Engineer: The target is a nuclear transport factor 2 family protein from Lachnoclostridium: MLHTFIKDYYNTISFDRVEEWKEEALRDFFVRNAILFEYKDGIYHRKTIEEYVSEFTSLIKFHPECFEKGFQEKQVSVKIIENDIGMLVSSEYEKCYRISGKEIKEYGINNMSIVKEEGILKIACLIC

The starting nanobody, numbered sequentially along its chain, is: QVQLAESGGGLVQPGGSLRLSCSASGGIDGFDIIGWYRQAPGKQRELVASINLRENDKTNYADSVKGRFTISRDNVEKRVYLEMNNLKPEDTAVYYCNAVRLLADYWGQGTQVTVSS

Predicted starting complex, target first:
Amino acid sequence: MLHTFIKDYYNTISFDRVEEWKEEALRDFFVRNAILFEYKDGIYHRKTIEEYVSEFTSLIKFHPECFEKGFQEKQVSVKIIENDIGMLVSSEYEKCYRISGKEIKEYGINNMSIVKEEGILKIACLIC
Amino acid sequence: QVQLAESGGGLVQPGGSLRLSCSASGGIDGFDIIGWYRQAPGKQRELVASINLRENDKTNYADSVKGRFTISRDNVEKRVYLEMNNLKPEDTAVYYCNAVRLLADYWGQGTQVTVSS
């Protein structure tokens, strides 16, 4: 079910302690050749799923002080368009973490194109 | 767009010294943490030294470089430096500047440091 898939995505990227991070679990949400665009500083940065996951793993590995109290992405809303050729999802989320003792809350949007691959839902494109 | 630029690498004899410099387009003051990492051939990239701009420039060093390397921030020139003294062949690597802002990290292209007689 698509709503459960999105909920599971947010649960997978979230953790209470850095030891709980499982990058392979996040990779499993994506087709192998997924296209990801990360919007930062006015620019879209195209990434493979391996680059995207590796960069987050790098943050956790090299900057554990940014994750003293874990890291959370919580779904705020979801809009779904489903038709004969695929599924489109726009999901607002709240990102929570701590840097230098200060709690940071940021809001973002995940725009997903979702397909079925061998009967399993997978993200084919993510704009975040 | 954030761009990091390293300089100061080169060839030096054992026991010698080098100073690496890192700058960012738009300056460094907006970052939370700036650090130096290195990667030798066939090895994983490792932390060398970091400076936490949100905790009064608190520094952290890898055990292998403590007492020989010093990381510092220059508020006038808006740069972060890595002073490397008493260099050893084991310090040979590509050195990368890294900066973190709001859980987005940025990497420079790296600068080669070679310690050889």

Analyst: All structures and binding effects here are computed predictions, not laboratory measurements.

Engineer: What do L102->T and D105->G do in the binder's CDR3?

Analyst: The design ranks lower than the start, which stays the running best. The swaps remove a hydrophobic side chain and a negative charge, but neither design is placed reliably on the target, so contacts cannot explain the result.

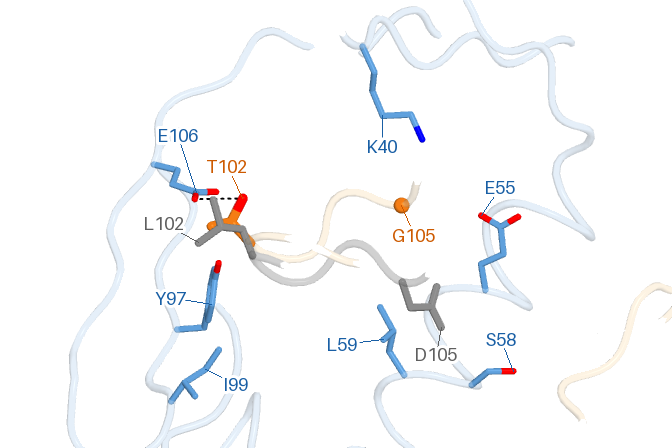
L102->T and D105->G, with old side chains gray, new ones orange and target residues, including K40, L59 and E106, blue. The close-ups each come from a single predicted structure, whose polar contacts are dashed; the discussion ignores those that don't recur across predictions.

Engineer: How about D32->T in CDR1 with N98->T in CDR3?

Analyst: Predicted binding is reduced. With threonine at both positions, the binder's placement remains too uncertain to say why.

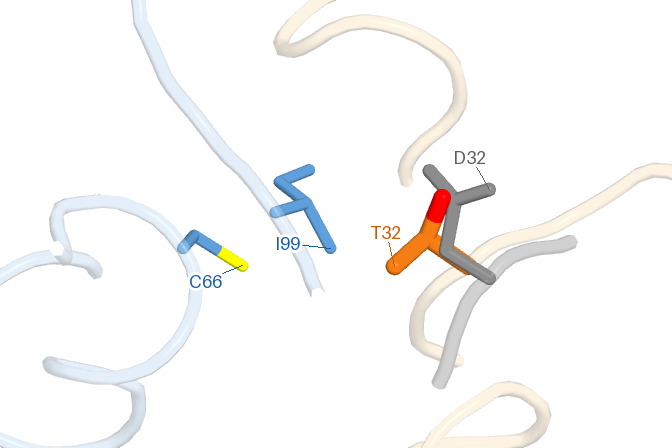
D32->T with target C66 and I99.

Engineer: And D32->I with D105->S?

Analyst: This is predicted to bind more weakly than the start. The acidic side chains give way to a hydrophobe and a small hydroxyl group, and there is still no dependable interface to interpret.

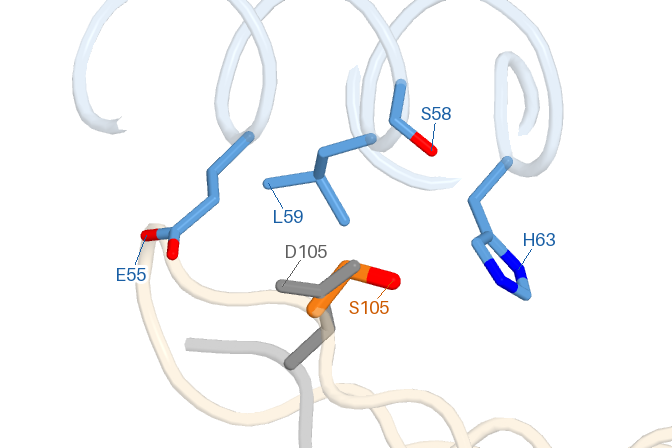
D105->S with target E55, S58, L59 and H63.

Engineer: What about L102->V and Y106->K, both in CDR3?

Analyst: They are predicted to weaken binding. One shortens a hydrophobic side chain and the other trades an aromatic ring for a positive charge, but where either meets the target is unresolved.

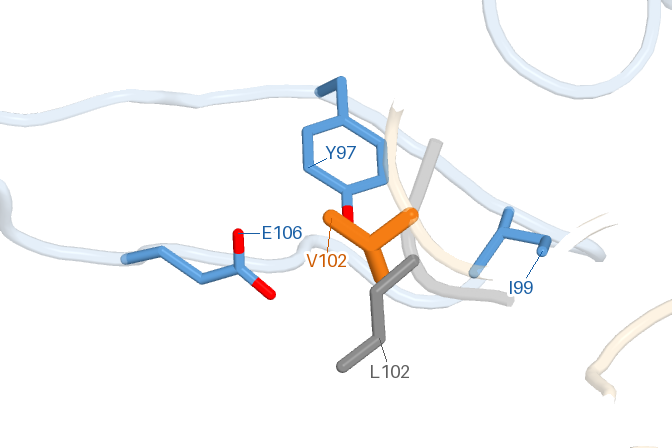
L102->V with target Y97, I99 and E106.

Engineer: What happens with N98->D and L102->R?

Analyst: The design ranks higher and becomes the running best, carrying both swaps forward. The binder now has a credible placement, with its D98 hydrogen bonding to target H63 and its R102 lying against target E106 in a salt bridge. Arginine's long, positive side chain plausibly suits that glutamate, though neither swap can take the credit alone.

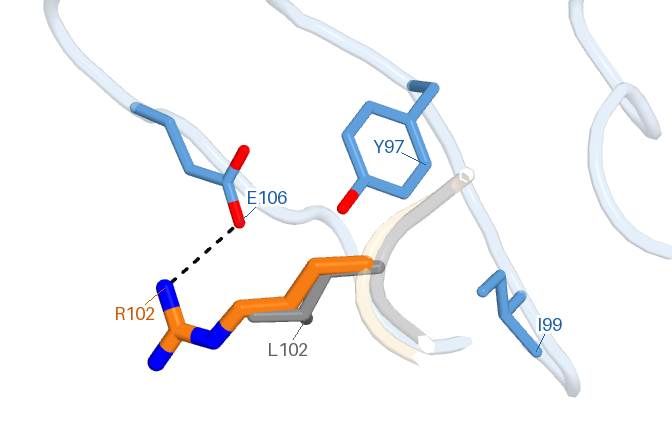
L102->R with target Y97, I99 and E106.

Engineer: From there, what do R102->Y and L103->Y do?

Analyst: Predicted binding is sharply reduced. In the running best, binder R102 pairs with target E106, while binder L103 nestles among target L59, C66, F67, F71 and Y97. With the tyrosines, the binder can no longer be placed reliably. Losing the charge while putting a larger, more polar group into that hydrophobic patch may be responsible.

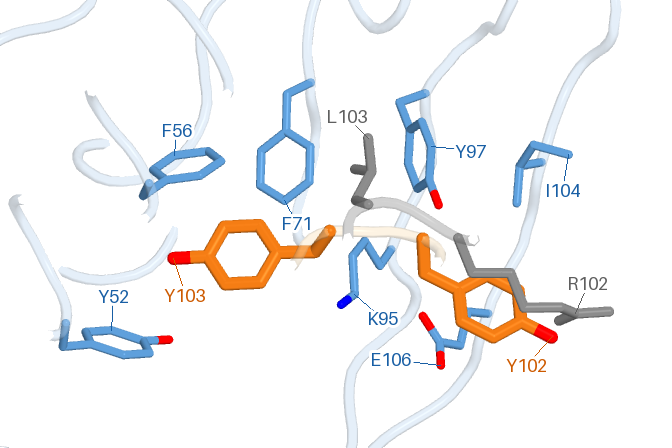
R102->Y and L103->Y with target residues including F56, F71, Y97 and E106.

Engineer: What about D98->N, restoring the original residue, together with D105->F?

Analyst: This is predicted to bind much more tightly and becomes the running best. Binder D105 only grazes target K40, L59 and H63, whereas F105 rests against target E55 and L59 and makes a backbone hydrogen bond to K40. A ring probably suits this helix surface better than a carboxylate near the acidic target E55.

Binder N98 has no steady contact, but target H63 now hydrogen bonds to binder S50 instead. The binder's own E55 gains contact with target E65 and a hydrogen bond to the backbone of target S100, while binder L103 loses target C66. The gain belongs to the two swaps together.

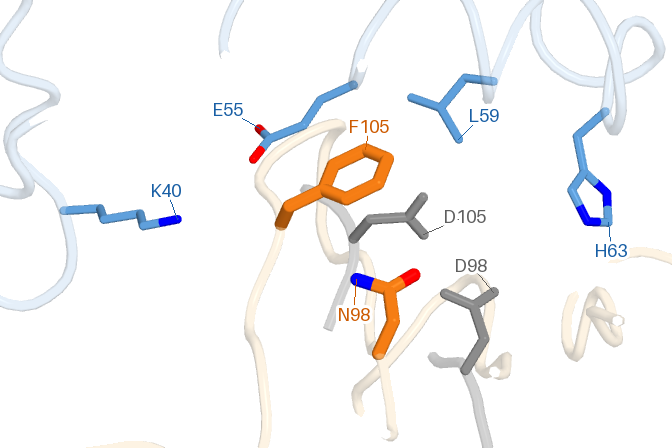
D98->N and D105->F with target K40, E55, L59 and H63.

Engineer: How do S50->Q and N52->R fare in CDR2?

Analyst: The design ranks lower. Before the swaps, binder S50 hydrogen bonds to target H63, and binder N52 to target E65. Afterward the binder shifts, Q50 takes over the bond to E65, and R52 hardly reaches that glutamate despite its opposite charge. Binder I33, Y37 and N98 gain contacts, but binder R54 and E55 lose their hydrogen bonds to target S100. The shorter polar side chains seem to fit the spacing better.

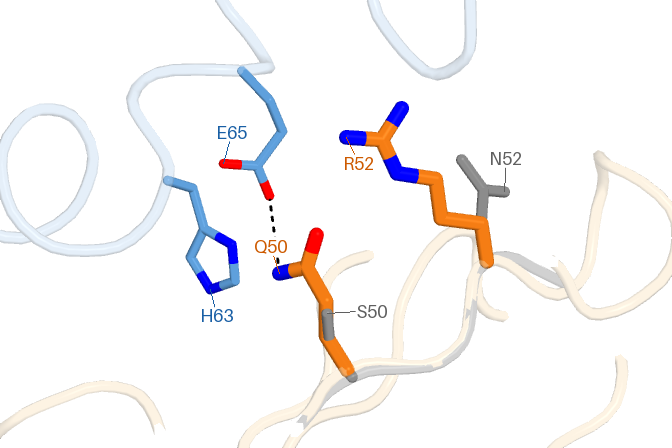
S50->Q and N52->R with target H63 and E65, the old binder overlaid on the new pose.

Engineer: And R102->K with L103->F?

Analyst: The pair is predicted to weaken binding. Binder K102 keeps the positive charge but only brushes target K95 and E106, without arginine's salt bridge. Binder F103 retains leucine's partners and adds target K95. Elsewhere, binder E55 gains a hydrogen bond to target S100, but binder K58 loses its salt bridge to target E65, and binder F105 and Y106 lose interactions with target K40. Those losses may outweigh the additions.

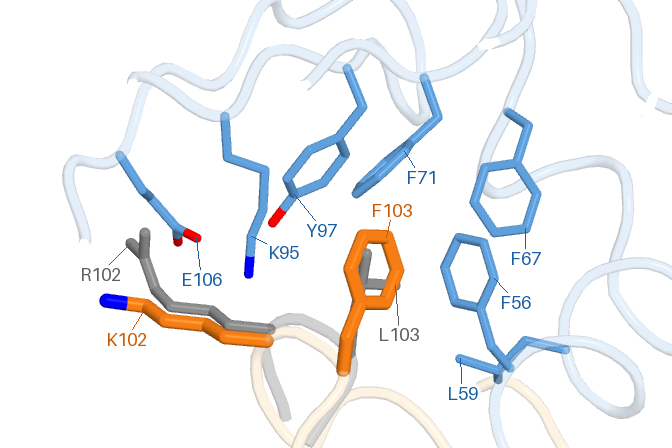
R102->K and L103->F with target residues including L59, F71, K95 and E106.

Engineer: What comes of R102->D with F105->L?

Analyst: Predicted binding is about unchanged, and the running best stays. Binder D102 loses target E106 and only skims Y97. Binder L105 touches target S58 and L59 but lacks the backbone bond to K40. The whole binder shifts, gaining contacts through its I33 and Y37 while losing others through L47, S50 and N52. That rearrangement may compensate, so the salt bridge does not look indispensable.

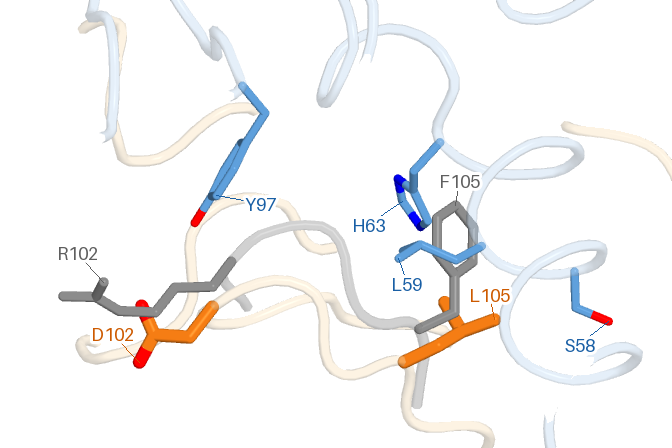
R102->D and F105->L with target S58, L59, H63 and Y97, the old binder overlaid on the new pose.

Engineer: What do A104->S and F105->H do?

Analyst: Predicted binding is improved, and both swaps enter the running best. Binder A104 scarcely meets target K40, whereas S104 hydrogen bonds to it. Binder H105 keeps phenylalanine's contacts with target K40, E55 and L59 and adds a hydrogen bond to the backbone of that E55. The pair appears to add polar bonds with little change in shape, although their separate contributions are unknown.

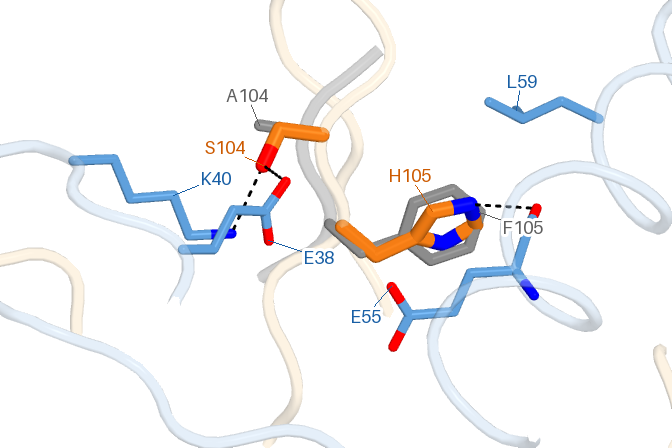
A104->S and F105->H with target E38, K40, E55 and L59.

Engineer: How about R102->W and S104->N?

Analyst: That design is predicted to bind far more weakly. Binder W102 still lies against target E106 but cannot form a salt bridge, and binder N104 touches target K40 without serine's hydrogen bond. Simple contact seems a poor substitute for polar pairing with these charged residues.

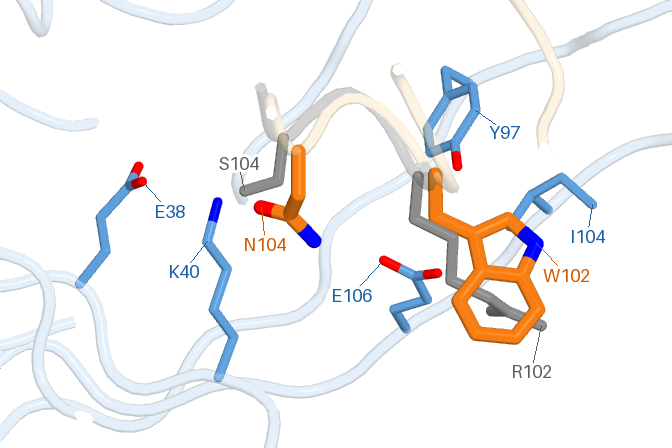
R102->W and S104->N with target residues including K40, Y97 and E106.

Engineer: And L103->F with S104->W?

Analyst: It ranks far lower. Binder F103 adds target F56 to leucine's partners, and binder W104 spreads across target E38, K40 and H45 but gives up the hydrogen bond to K40. Binder H105 also loses its backbone bond to that lysine, binder R101 its salt bridge to target D41, and binder E55 its packing against target S100. The added bulk may push neighboring residues out of position.

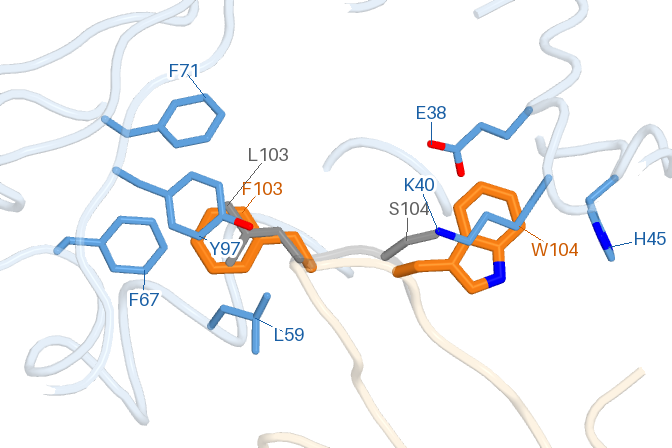
L103->F and S104->W with target residues including K40, H45, L59 and F71.

Engineer: What happens with E55->G in the binder's CDR2, plus R102->L?

Analyst: Predicted binding is reduced. Glycine removes a likely repulsion from target E68, but also gives up contact with target E65 and the hydrogen bond to the backbone of target S100. Binder L102 makes a backbone hydrogen bond to target Y97 in place of the salt bridge to E106, and binder K58 loses its salt bridge to target E65. The charge relief apparently falls short of the combined losses.

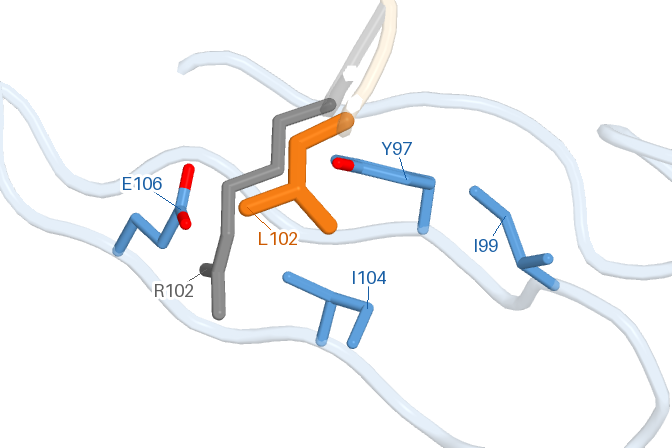
R102->L with target Y97, I99, I104 and E106.

Engineer: What about R102->W with L103->Y?

Analyst: They are predicted to weaken binding greatly. The swaps replace the arginine paired with target E106 and the leucine seated in the hydrophobic patch, and no reliable placement remains. Adjacent large rings may not fit, as with the earlier tyrosine pair, but there are no new contacts to confirm that.

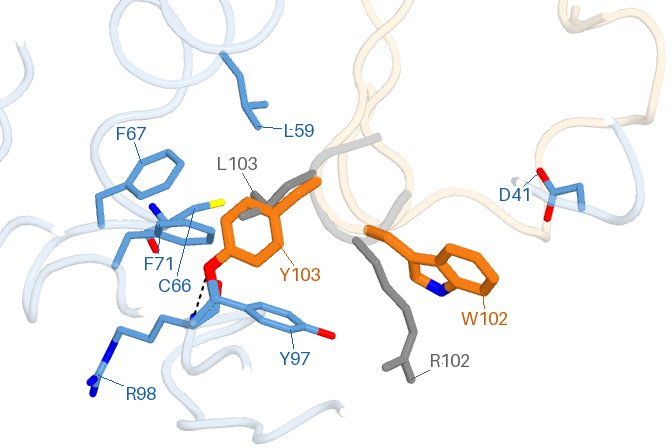
R102->W and L103->Y with target residues including L59, F67, F71 and Y97.

Engineer: Which design is best overall?

Analyst: The one produced by A104->S and F105->H. It differs from the start by L102->R, A104->S and D105->H, ranks far higher, and has a moderately confident predicted interface. Its sequence is: QVQLAESGGGLVQPGGSLRLSCSASGGIDGFDIIGWYRQAPGKQRELVASINLRENDKTNYADSVKGRFTISRDNVEKRVYLEMNNLKPEDTAVYYCNAVRRLSHYWGQGTQVTVSS

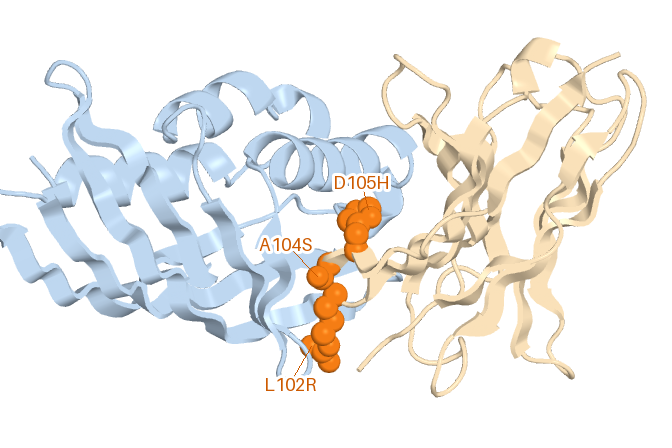
The whole final complex, with the target pale blue, the binder pale orange and side chains that differ from the start as orange spheres.

Engineer: So what does this target want from a binder?

Analyst: The predictions favor a CDR3 with a hydrophobic center and polar flanks. Binder L103 sits among target L59, F67, F71 and Y97. On one side, binder R101 and R102 form salt bridges with target D41 and E106, though a shifted design fares similarly without R102. On the other, a small hydrogen-bonding residue at 104 suits target K40, and a ring at 105, histidine in the best design, suits target E55 and L59.

In CDR2, the predictions favor short polar side chains at 50 and 52 facing target H63 and E65, supported by binder R54 and E55 at target S100 and binder K58 at target E65. Framework residues Y37, L47, N60 and W107 also meet the target helix, though none is varied.

They disfavor longer side chains at 50 and 52, aromatics at 102 or 103, and asparagine or tryptophan at 104. Because every swap comes paired with another, each of these preferences is an inference.